Designing a minibinder for an Lcl C-terminal domain

The binder covers a patch of the target where aromatic side chains on neighbouring strands meet loops bearing a mixture of charged and hydrophobic residues. The target is an Lcl C-terminal domain-containing protein from Gammaproteobacteria, and the binder is a helical protein of 70 residues. All structures and binding changes here are computed predictions, not experimental observations.

Target sequence: MPTKMCFRRRVLTILLMVISGSLLAQDCDPKTYASTPSEQFREHANGTVTDTKSKLAWMRCPLGMQWQGGSCVGVAAQYEWKDAGRLIKRMNGDAGFAGYRDWRLPTLKELEGIVEHRCISPATNLEIFPAMPPTGFWSATPERNHEKGIWLVYFLHGKSYMGNMQQEWKVRLVRDAR

Starting binder: MSLEDYSPAELRAGARELFRGGGYDPAPDATEIEVIRIAADRMWDLGEEPDPELARAFAEVYIEEQEAAR

Predicted starting complex, target first:
């Protein structure tokens, strides 16, 4: 019997493990105040939320997923940074989303603003951003001292890293909620 | 690299290296969440995208070995 199968089974036990819930494996420290409490957000039926603290409106789903049945379905898409920019411009030039045509990549600071610091895997509020993948998300913020450097937030643990604009990462869009 | 690429012995050796020095030593009272966070950050600093299952596996092995050493 393969030893790898036994180790893997602490997560996926005998393949017949009733739970894929441990796949998400979000863990949150109950002793720490939430940095993005659900009451900070005003939810809308159109697949957006308004963050009342930052005055930003966010898409609830990453690009590639669809807002459906009060959640996000499908698979989040990944983009090179410039391709994300072109897609956003095209979307805004056409129908936009939820009646708005001013969607954009978040700045690094804005994207860090939706990190839930008491949680990992993912480090975000899953009530507000359901099915959030615990992976990297592009910001609009370039690294001044690196020609191809673009900042991202990695939502496994909510840490920011400099990526290369030719890599592919996920995208969550934002707009000013004025 | 995914968790499937590691034998149990490789996980133990990897965990020992992952948390060794350089400001990555978990505090004695660190929670499992804190150890996983350190593992993910260290993996990134070593040039690896931190696979969530692998980061957790390294953290669990580290914690088990710390408990056994008491």
């Amino acid at each position: 019997m393969p030893t790898k199968m036994c180790f893997r089974r602490r997560v996926l036990t005998i393949l017949l493990m009733v739970i894929s819930g441990s796949l998400l494996a979000q863990d949150c420290d109950p002793k720490t105040y939430a940095s993005t409490p659900s009451e900070q957000f005003r939810e809308h039926a159109n697949g957006t939320v308004t963050d009342t603290k930052s005055k930003l409106a966010w898409m609830r789903c990453p690009l590639g997923m669809q807002w459906q049945g009060g959640s996000c379905v499908g698979v989040a898409a990944q983009y090179e940074w410039k391709d994300a920019g072109r897609l956003i411009k095209r979307m805004n030039g056409d129908a936009g989303f939820a009646g708005y045509r001013d969607w954009r990549l978040p700045t690094l600071k804005e994207l860090e603003g939706i990190v839930e610091h008491r949680c990992i895997s993912p480090a975000t509020n899953l009530e507000i951003f359901p099915a959030m993948p615990p992976t990297g998300f592009w910001s609009a913020t370039p690294e001044r001292n690196h020609e191809k450097g673009i900042w991202l937030v990695y939502f496994l643990h909510g840490k920011s890293y400099m990526g290369n604009m030719q890599q592919e990462w996920k995208v969550r869009l934002v707009r000013d909620a004025r | 690299m995914s968790l499937e690429d590691y034998s149990p012995a490789e996980l133990r050796a990897g965990a020992r290296e992952l948390f060794r020095g350089g400001g990555y030593d978990p505090a004695p009272d660190a929670t499992e969440i804190e150890v996983i966070r350190i593992a993910a950050d260290r993996m990134w600093d070593l040039g690896e995208e931190p696979d969530p299952e692998l980061a957790r596996a390294f953290a669990e092995v580290y914690i088990e070995e710390q408990e056994a050493a008491r």

At the start, the binder's second helix runs from Ile33, beside the target's Asp27 and Ile120, to Trp44, among the target's Tyr154, Tyr161 and Trp169. The following loop and third helix add further contacts. Each trial alters the reference, meaning the best design so far, and is compared with it. Changed residues always belong to the binder.

1. What happens when Leu3 goes to Asp, in the opening loop, and Arg56 to Tyr, in the third helix? The variant scores level with the reference and is set aside. Asp3 only grazes the target's Arg9. Tyr56 replaces a salt bridge to the target's Asp27 with a hydrogen bond and lays its ring against Ile120 and Ser121. The binder shifts, parting its Ile33 from the target's Asp29 and its Pro50 from Leu156, so gains and losses may cancel.

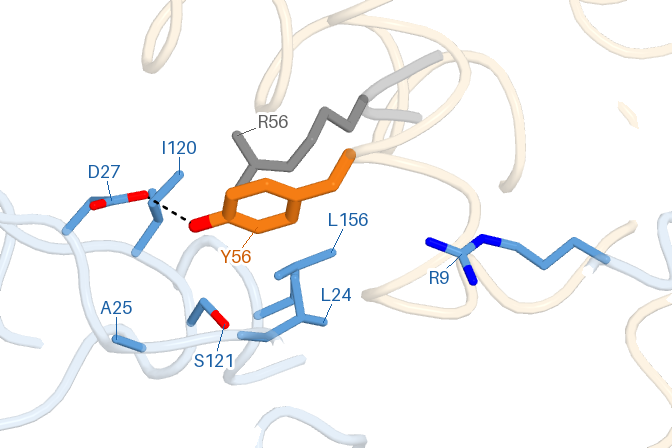
Arg56 to Tyr near the target's Asp27, Ile120 and Ser121, with the old side chain gray, the new one orange and target residues blue. Throughout, dashed lines are the polar contacts of just the one model drawn; a bond that most other predictions lack is treated as absent in the text.

2. How does Asp45 to His, in the second helix, affect the design? Predicted affinity rises, and this variant becomes the reference. Asp45 has no steady partner, while His45 just brushes the target's Tyr161. As the binder moves, its Asp41 stops packing against the target's Lys159, and its Pro50 against Leu156. Such a light new contact hardly explains the gain; removing a negative charge from the edge of an aromatic patch may matter more.

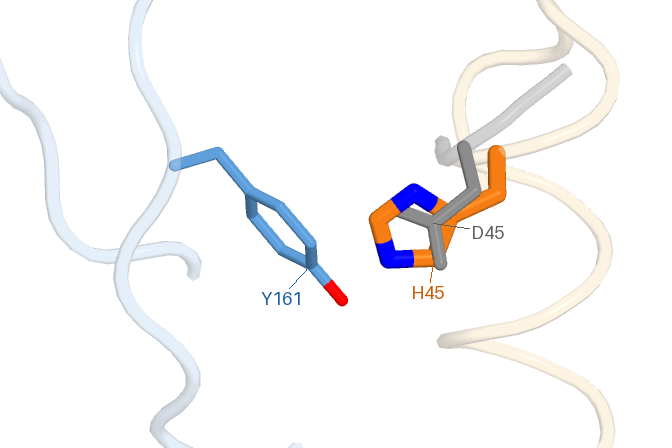
Asp45 to His beside the target's Tyr161.

3. What follows from Pro52 to Tyr, early in the third helix? Predicted affinity holds steady, so proline stays. Pro52 rests against the target's Pro134 and Leu156. Tyrosine keeps Leu156, gives up Pro134, and reaches Ser121 and a hydrogen bond with Asp27. In the shifted complex, the binder's Arg37 moves from Ile120 to His157, its Trp44 leaves Leu152, and its Glu49 loses a hydrogen bond to Tyr154. The larger side chain seems to redistribute contacts without net benefit.

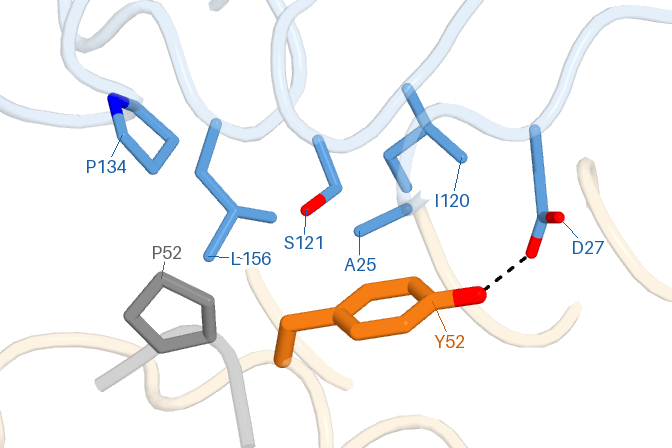
Pro52 to Tyr with the target's Asp27, Ser121, Pro134 and Leu156.

4. Where do Arg37 to Lys and Asp41 to Asn, both in the second helix, leave the design? It scores far below the reference, with no reliable placement on the target, and is dropped. Arg37 had hydrogen bonded to the backbone of the target's His117 and leaned on Ile120. Asp41 had formed a salt bridge with Lys159 and a hydrogen bond with Tyr161. Lysine lacks arginine's broad hydrogen-bonding head, and asparagine lacks aspartate's charge. Either loss could be responsible, since they come together.

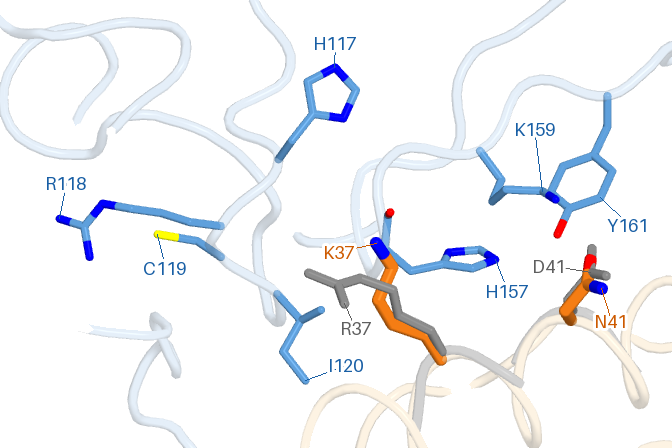
Arg37 to Lys and Asp41 to Asn, overlaid on the earlier pose, near the target's His117, Ile120, Lys159 and Tyr161.

5. What comes of pairing His45 to Leu with Pro52 to Lys? Predicted affinity falls steeply, and neither change is kept. The binder no longer has a trustworthy position, so only the old contacts offer clues: His45 lightly met the target's Tyr161, and Pro52 sat against Pro134 and Leu156. A charged, flexible lysine might suit that nonpolar spot less well than the ring of proline or tyrosine, but a role for Leu45 cannot be excluded.

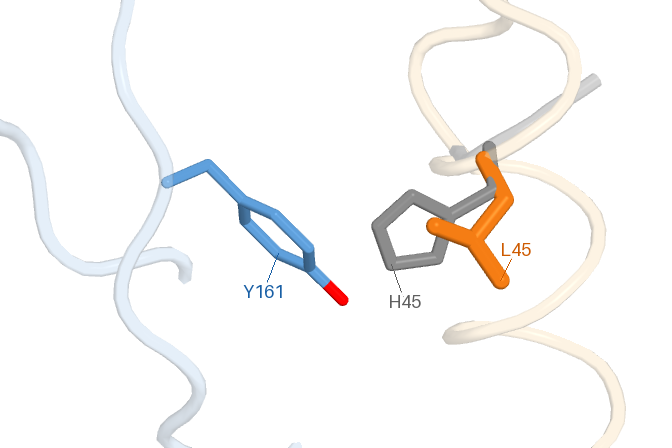
His45 to Leu, overlaid on the earlier pose, beside the target's Tyr161.

6. What is the effect of Ala40 to Asp, midway along the second helix? This variant scores far below the reference and is discarded. Alanine's methyl group fits against the target's His157, whereas with aspartate no convincing complex emerges. The helix probably lies too close to the target here for a larger, charged group, which would have to shed its surrounding water to fit.

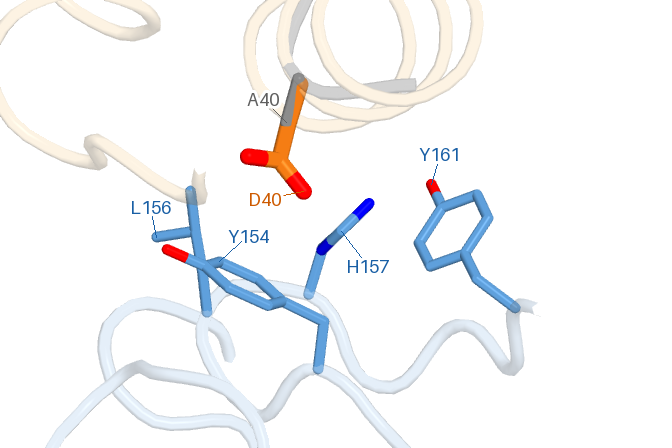
Ala40 to Asp, overlaid on the earlier pose, among the target's Tyr154, Leu156, His157 and Tyr161.

7. How does the binder respond to Trp44 to Val, late in the second helix? There is a large fall in predicted affinity, and tryptophan is retained. Its broad indole ring lies against the target's Leu152, Tyr154, Tyr161 and Trp169, while the valine variant cannot be placed with confidence. Valine is also hydrophobic, but it is probably too short to span this largely aromatic surface.

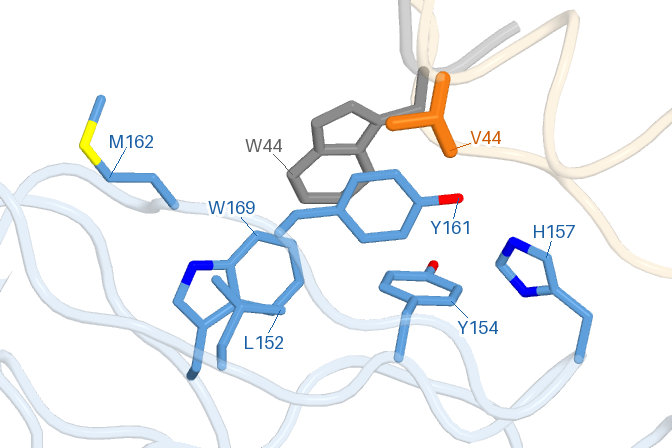
Trp44 to Val with the target's Leu152, Tyr154, Tyr161 and Trp169.

8. What does Glu49 to Lys do in the loop after that helix? The design scores below the reference, so the charge reversal is not adopted. Glu49 hydrogen bonds to the target's Tyr154 and lies against both that ring and Trp169. Lysine keeps only Trp169, although the binder's Asp41 regains its packing against Lys159. Lysine cannot accept a hydrogen bond from a tyrosine hydroxyl as glutamate can, which plausibly accounts for the decline in this arrangement of the loop.

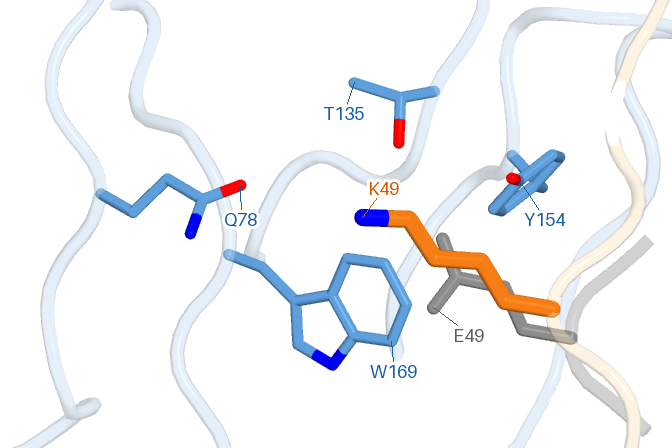
Glu49 to Lys near the target's Tyr154 and Trp169.

9. What results from Ile33 to Val, early in the second helix? Predicted affinity falls, and isoleucine stays. Ile33 touches the target's Asp27, Cys28, Asp29 and Ile120; valine, a carbon smaller, keeps only Asp27 and Ile120. Elsewhere the binder's Arg37 trades Ile120 for His157, and its Pro50 returns to Leu156. Isoleucine's extra reach appears to matter for holding the target's loop around Cys28.

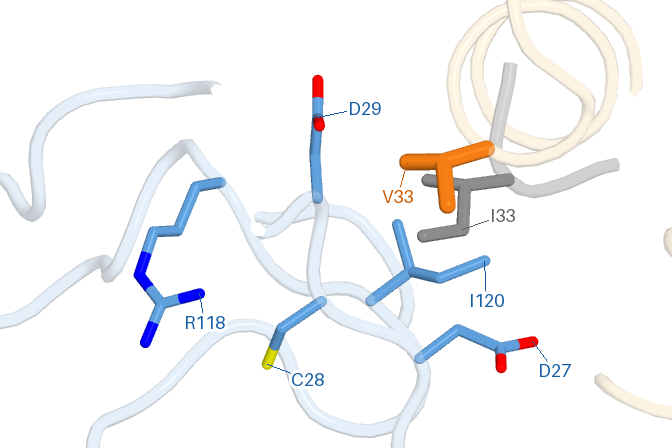
Ile33 to Val with the target's Asp27, Cys28, Asp29 and Ile120.

10. How does Asp41 to Tyr fare? It scores far below the reference and goes no further. Aspartate pairs with the target's Lys159 and hydrogen bonds to Tyr161, but the tyrosine variant has no dependable binding position. Tyrosine removes the charge and adds considerable bulk. Together with trial 4, this suggests that the site prefers a short acid, though charge and size are not tested separately.

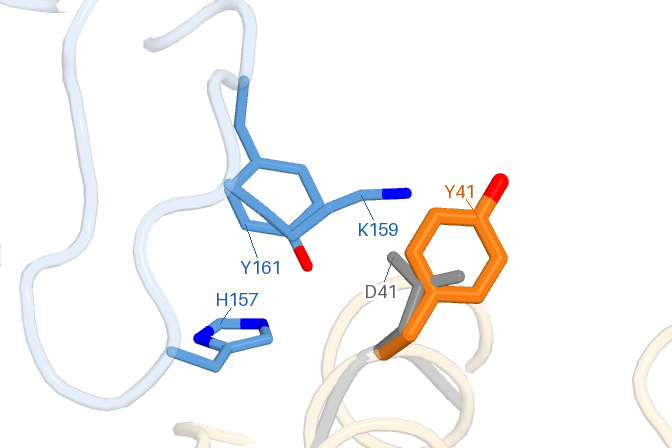
Asp41 to Tyr, overlaid on the earlier pose, near the target's His157, Lys159 and Tyr161.

11. What does Ile36 to Arg, in the second helix, bring? Predicted affinity rises, making this the new reference. Isoleucine meets only the target's Ile120. Arginine preserves that contact and adds a salt bridge to Asp27, a combination suited to its long carbon stem and charged tip. The binder shifts, its Arg37 moves from Ile120 to His157, and its Arg56 loses its own bridge to Asp27. Serving a hydrophobic and an acidic neighbour with one side chain may be what pays.

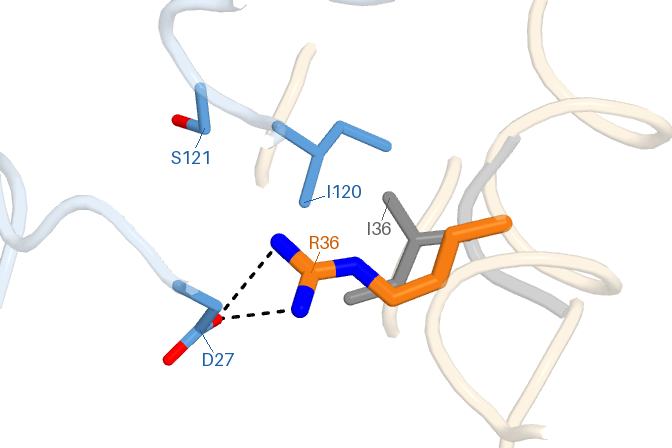
Ile36 to Arg with the target's Asp27, Ile120 and Ser121.

12. What happens with Glu48 to Tyr and Pro50 to Met, both in the loop between the second and third helices? The pair scores above the reference and is carried forward. Position 48 has no steady target contact before or after. Met50 lies against the target's Tyr154 as proline did, but without the backbone hydrogen bond. The binder also shifts, and its Glu49 lets go of Tyr154 and Trp169. These contacts do not explain the gain. The loop may settle more favorably, but neither change can be credited alone.

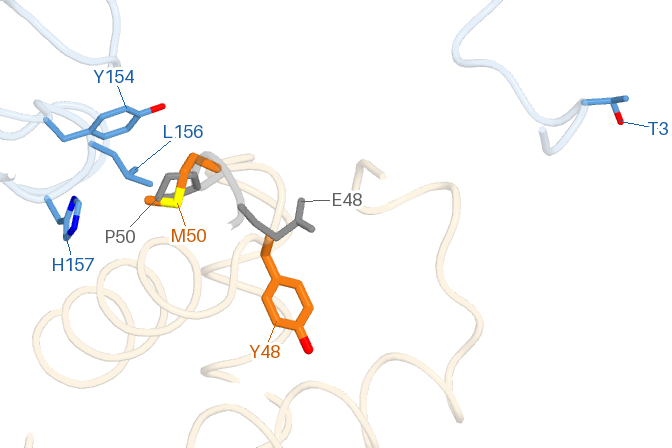
Pro50 to Met and Glu48 to Tyr with the target's Tyr154, Leu156 and His157.

13. How does this reference respond to Trp44 to Ala? Predicted affinity falls sharply, and the change is rejected. Tryptophan had covered the target's Tyr154, Tyr161 and Trp169; with only a methyl group left, the binder's placement becomes uncertain. Alanine favors helices, so lost packing is a likelier cause than a weakened helix, in agreement with the valine result.

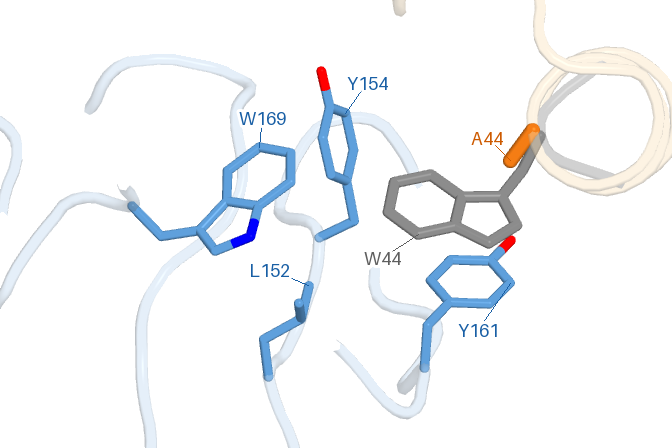
Trp44 to Ala, overlaid on the earlier pose, among the target's Leu152, Tyr154, Tyr161 and Trp169.

14. What follows from Met50 to Val together with Arg56 to His? The variant scores below the reference, which remains in place. Val50 still meets the target's Tyr154 and recovers the backbone hydrogen bond. Arg56, which in this reference bridges to Asp27 again, gives way to a shorter, mostly neutral histidine with no steady partner. The binder shifts and its Ala40 leaves the target's Leu156. Losing touch with Asp27, which tyrosine avoided in trial 1, is a plausible cost, though the smaller valine may contribute.

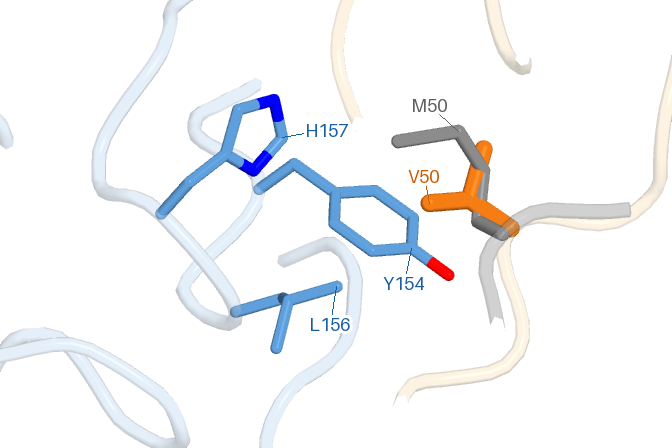
Met50 to Val with the target's Tyr154, Leu156 and His157.

15. What is the effect of His45 to Ser? Predicted affinity is essentially unchanged, and histidine is kept. His45 by now rests against the target's Tyr161, while serine makes no lasting contact. The ring therefore seems dispensable, which supports the idea that trial 2 gains mainly by removing aspartate.

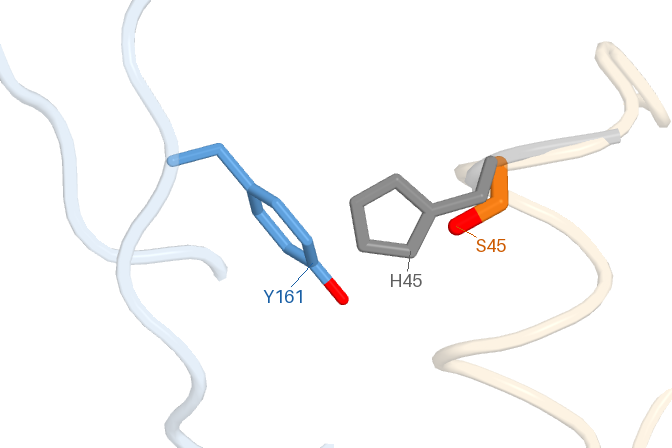
His45 to Ser beside the target's Tyr161.

16. How does Glu53 to Lys, in the third helix, turn out? It scores on a par with the reference and is not taken up. Glutamate skims the target's Leu23 and Leu24, and lysine settles against Leu24. Neither leucine offers a charged partner, which may be why the sign of the charge matters little.

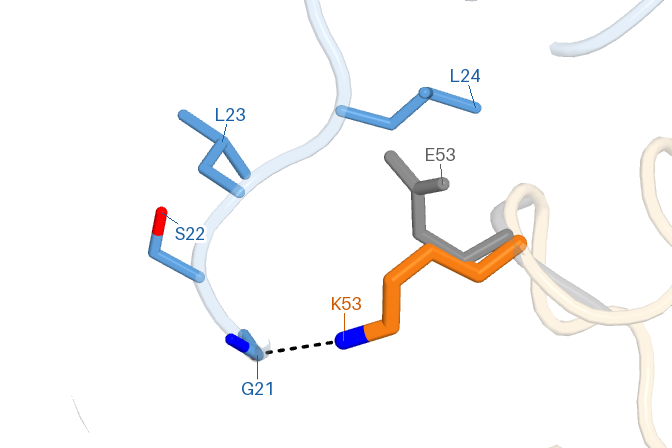
Glu53 to Lys near the target's Leu23 and Leu24.

17. What comes of Glu4 to Pro, in the binder's opening loop? Predicted affinity neither rises nor falls appreciably, so the reference stands. The binder's position shifts, but neither residue holds a steady contact with the target. Stiffening the backbone outside the interface apparently offers little.

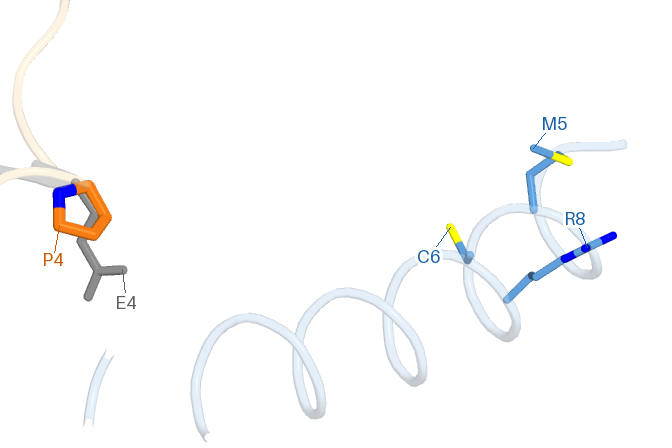
Glu4 to Pro with the target's Met5, Cys6 and Arg8.

The best design overall comes from trial 12 and carries Ile36 to Arg, Asp45 to His, Glu48 to Tyr and Pro50 to Met. It scores far above the starting binder, and its interface is predicted with confidence.

Final binder: MSLEDYSPAELRAGARELFRGGGYDPAPDATEIEVRRIAADRMWHLGYEMDPELARAFAEVYIEEQEAAR

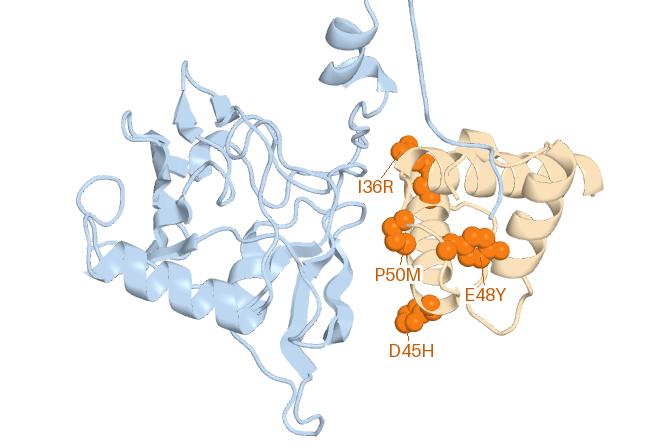
The whole final complex, with the target pale blue, the binder pale orange and side chains that differ from the start as orange spheres.

The predictions favor a binder whose second helix carries the interface. At one end, they favor isoleucine at 33 against the target's Asp27 to Asp29, and arginine at 36 to reach both Asp27 and Ile120. In the middle they favor a small alanine at 40 against Leu156 and His157, and aspartate at 41, which hydrogen bonds to Tyr161, although its bridge to Lys159 is absent from the final model. Arg37, which holds the backbone of the target's His117, seems worth keeping but is never varied alone. At the other end, a large aromatic residue, Trp44, covers the target's Tyr154, Tyr161 and Trp169.

Around this core, the predictions favor a neutral polar residue at 45, Tyr48 and Met50 as a pair, a ring at 52 against the target's Leu156, and probably a side chain at 56 that reaches Asp27. They weigh against shrinking 33 or 44, putting aspartate at 40 or 45, replacing the acid at 41, and, at least in the original loop, placing lysine at 49.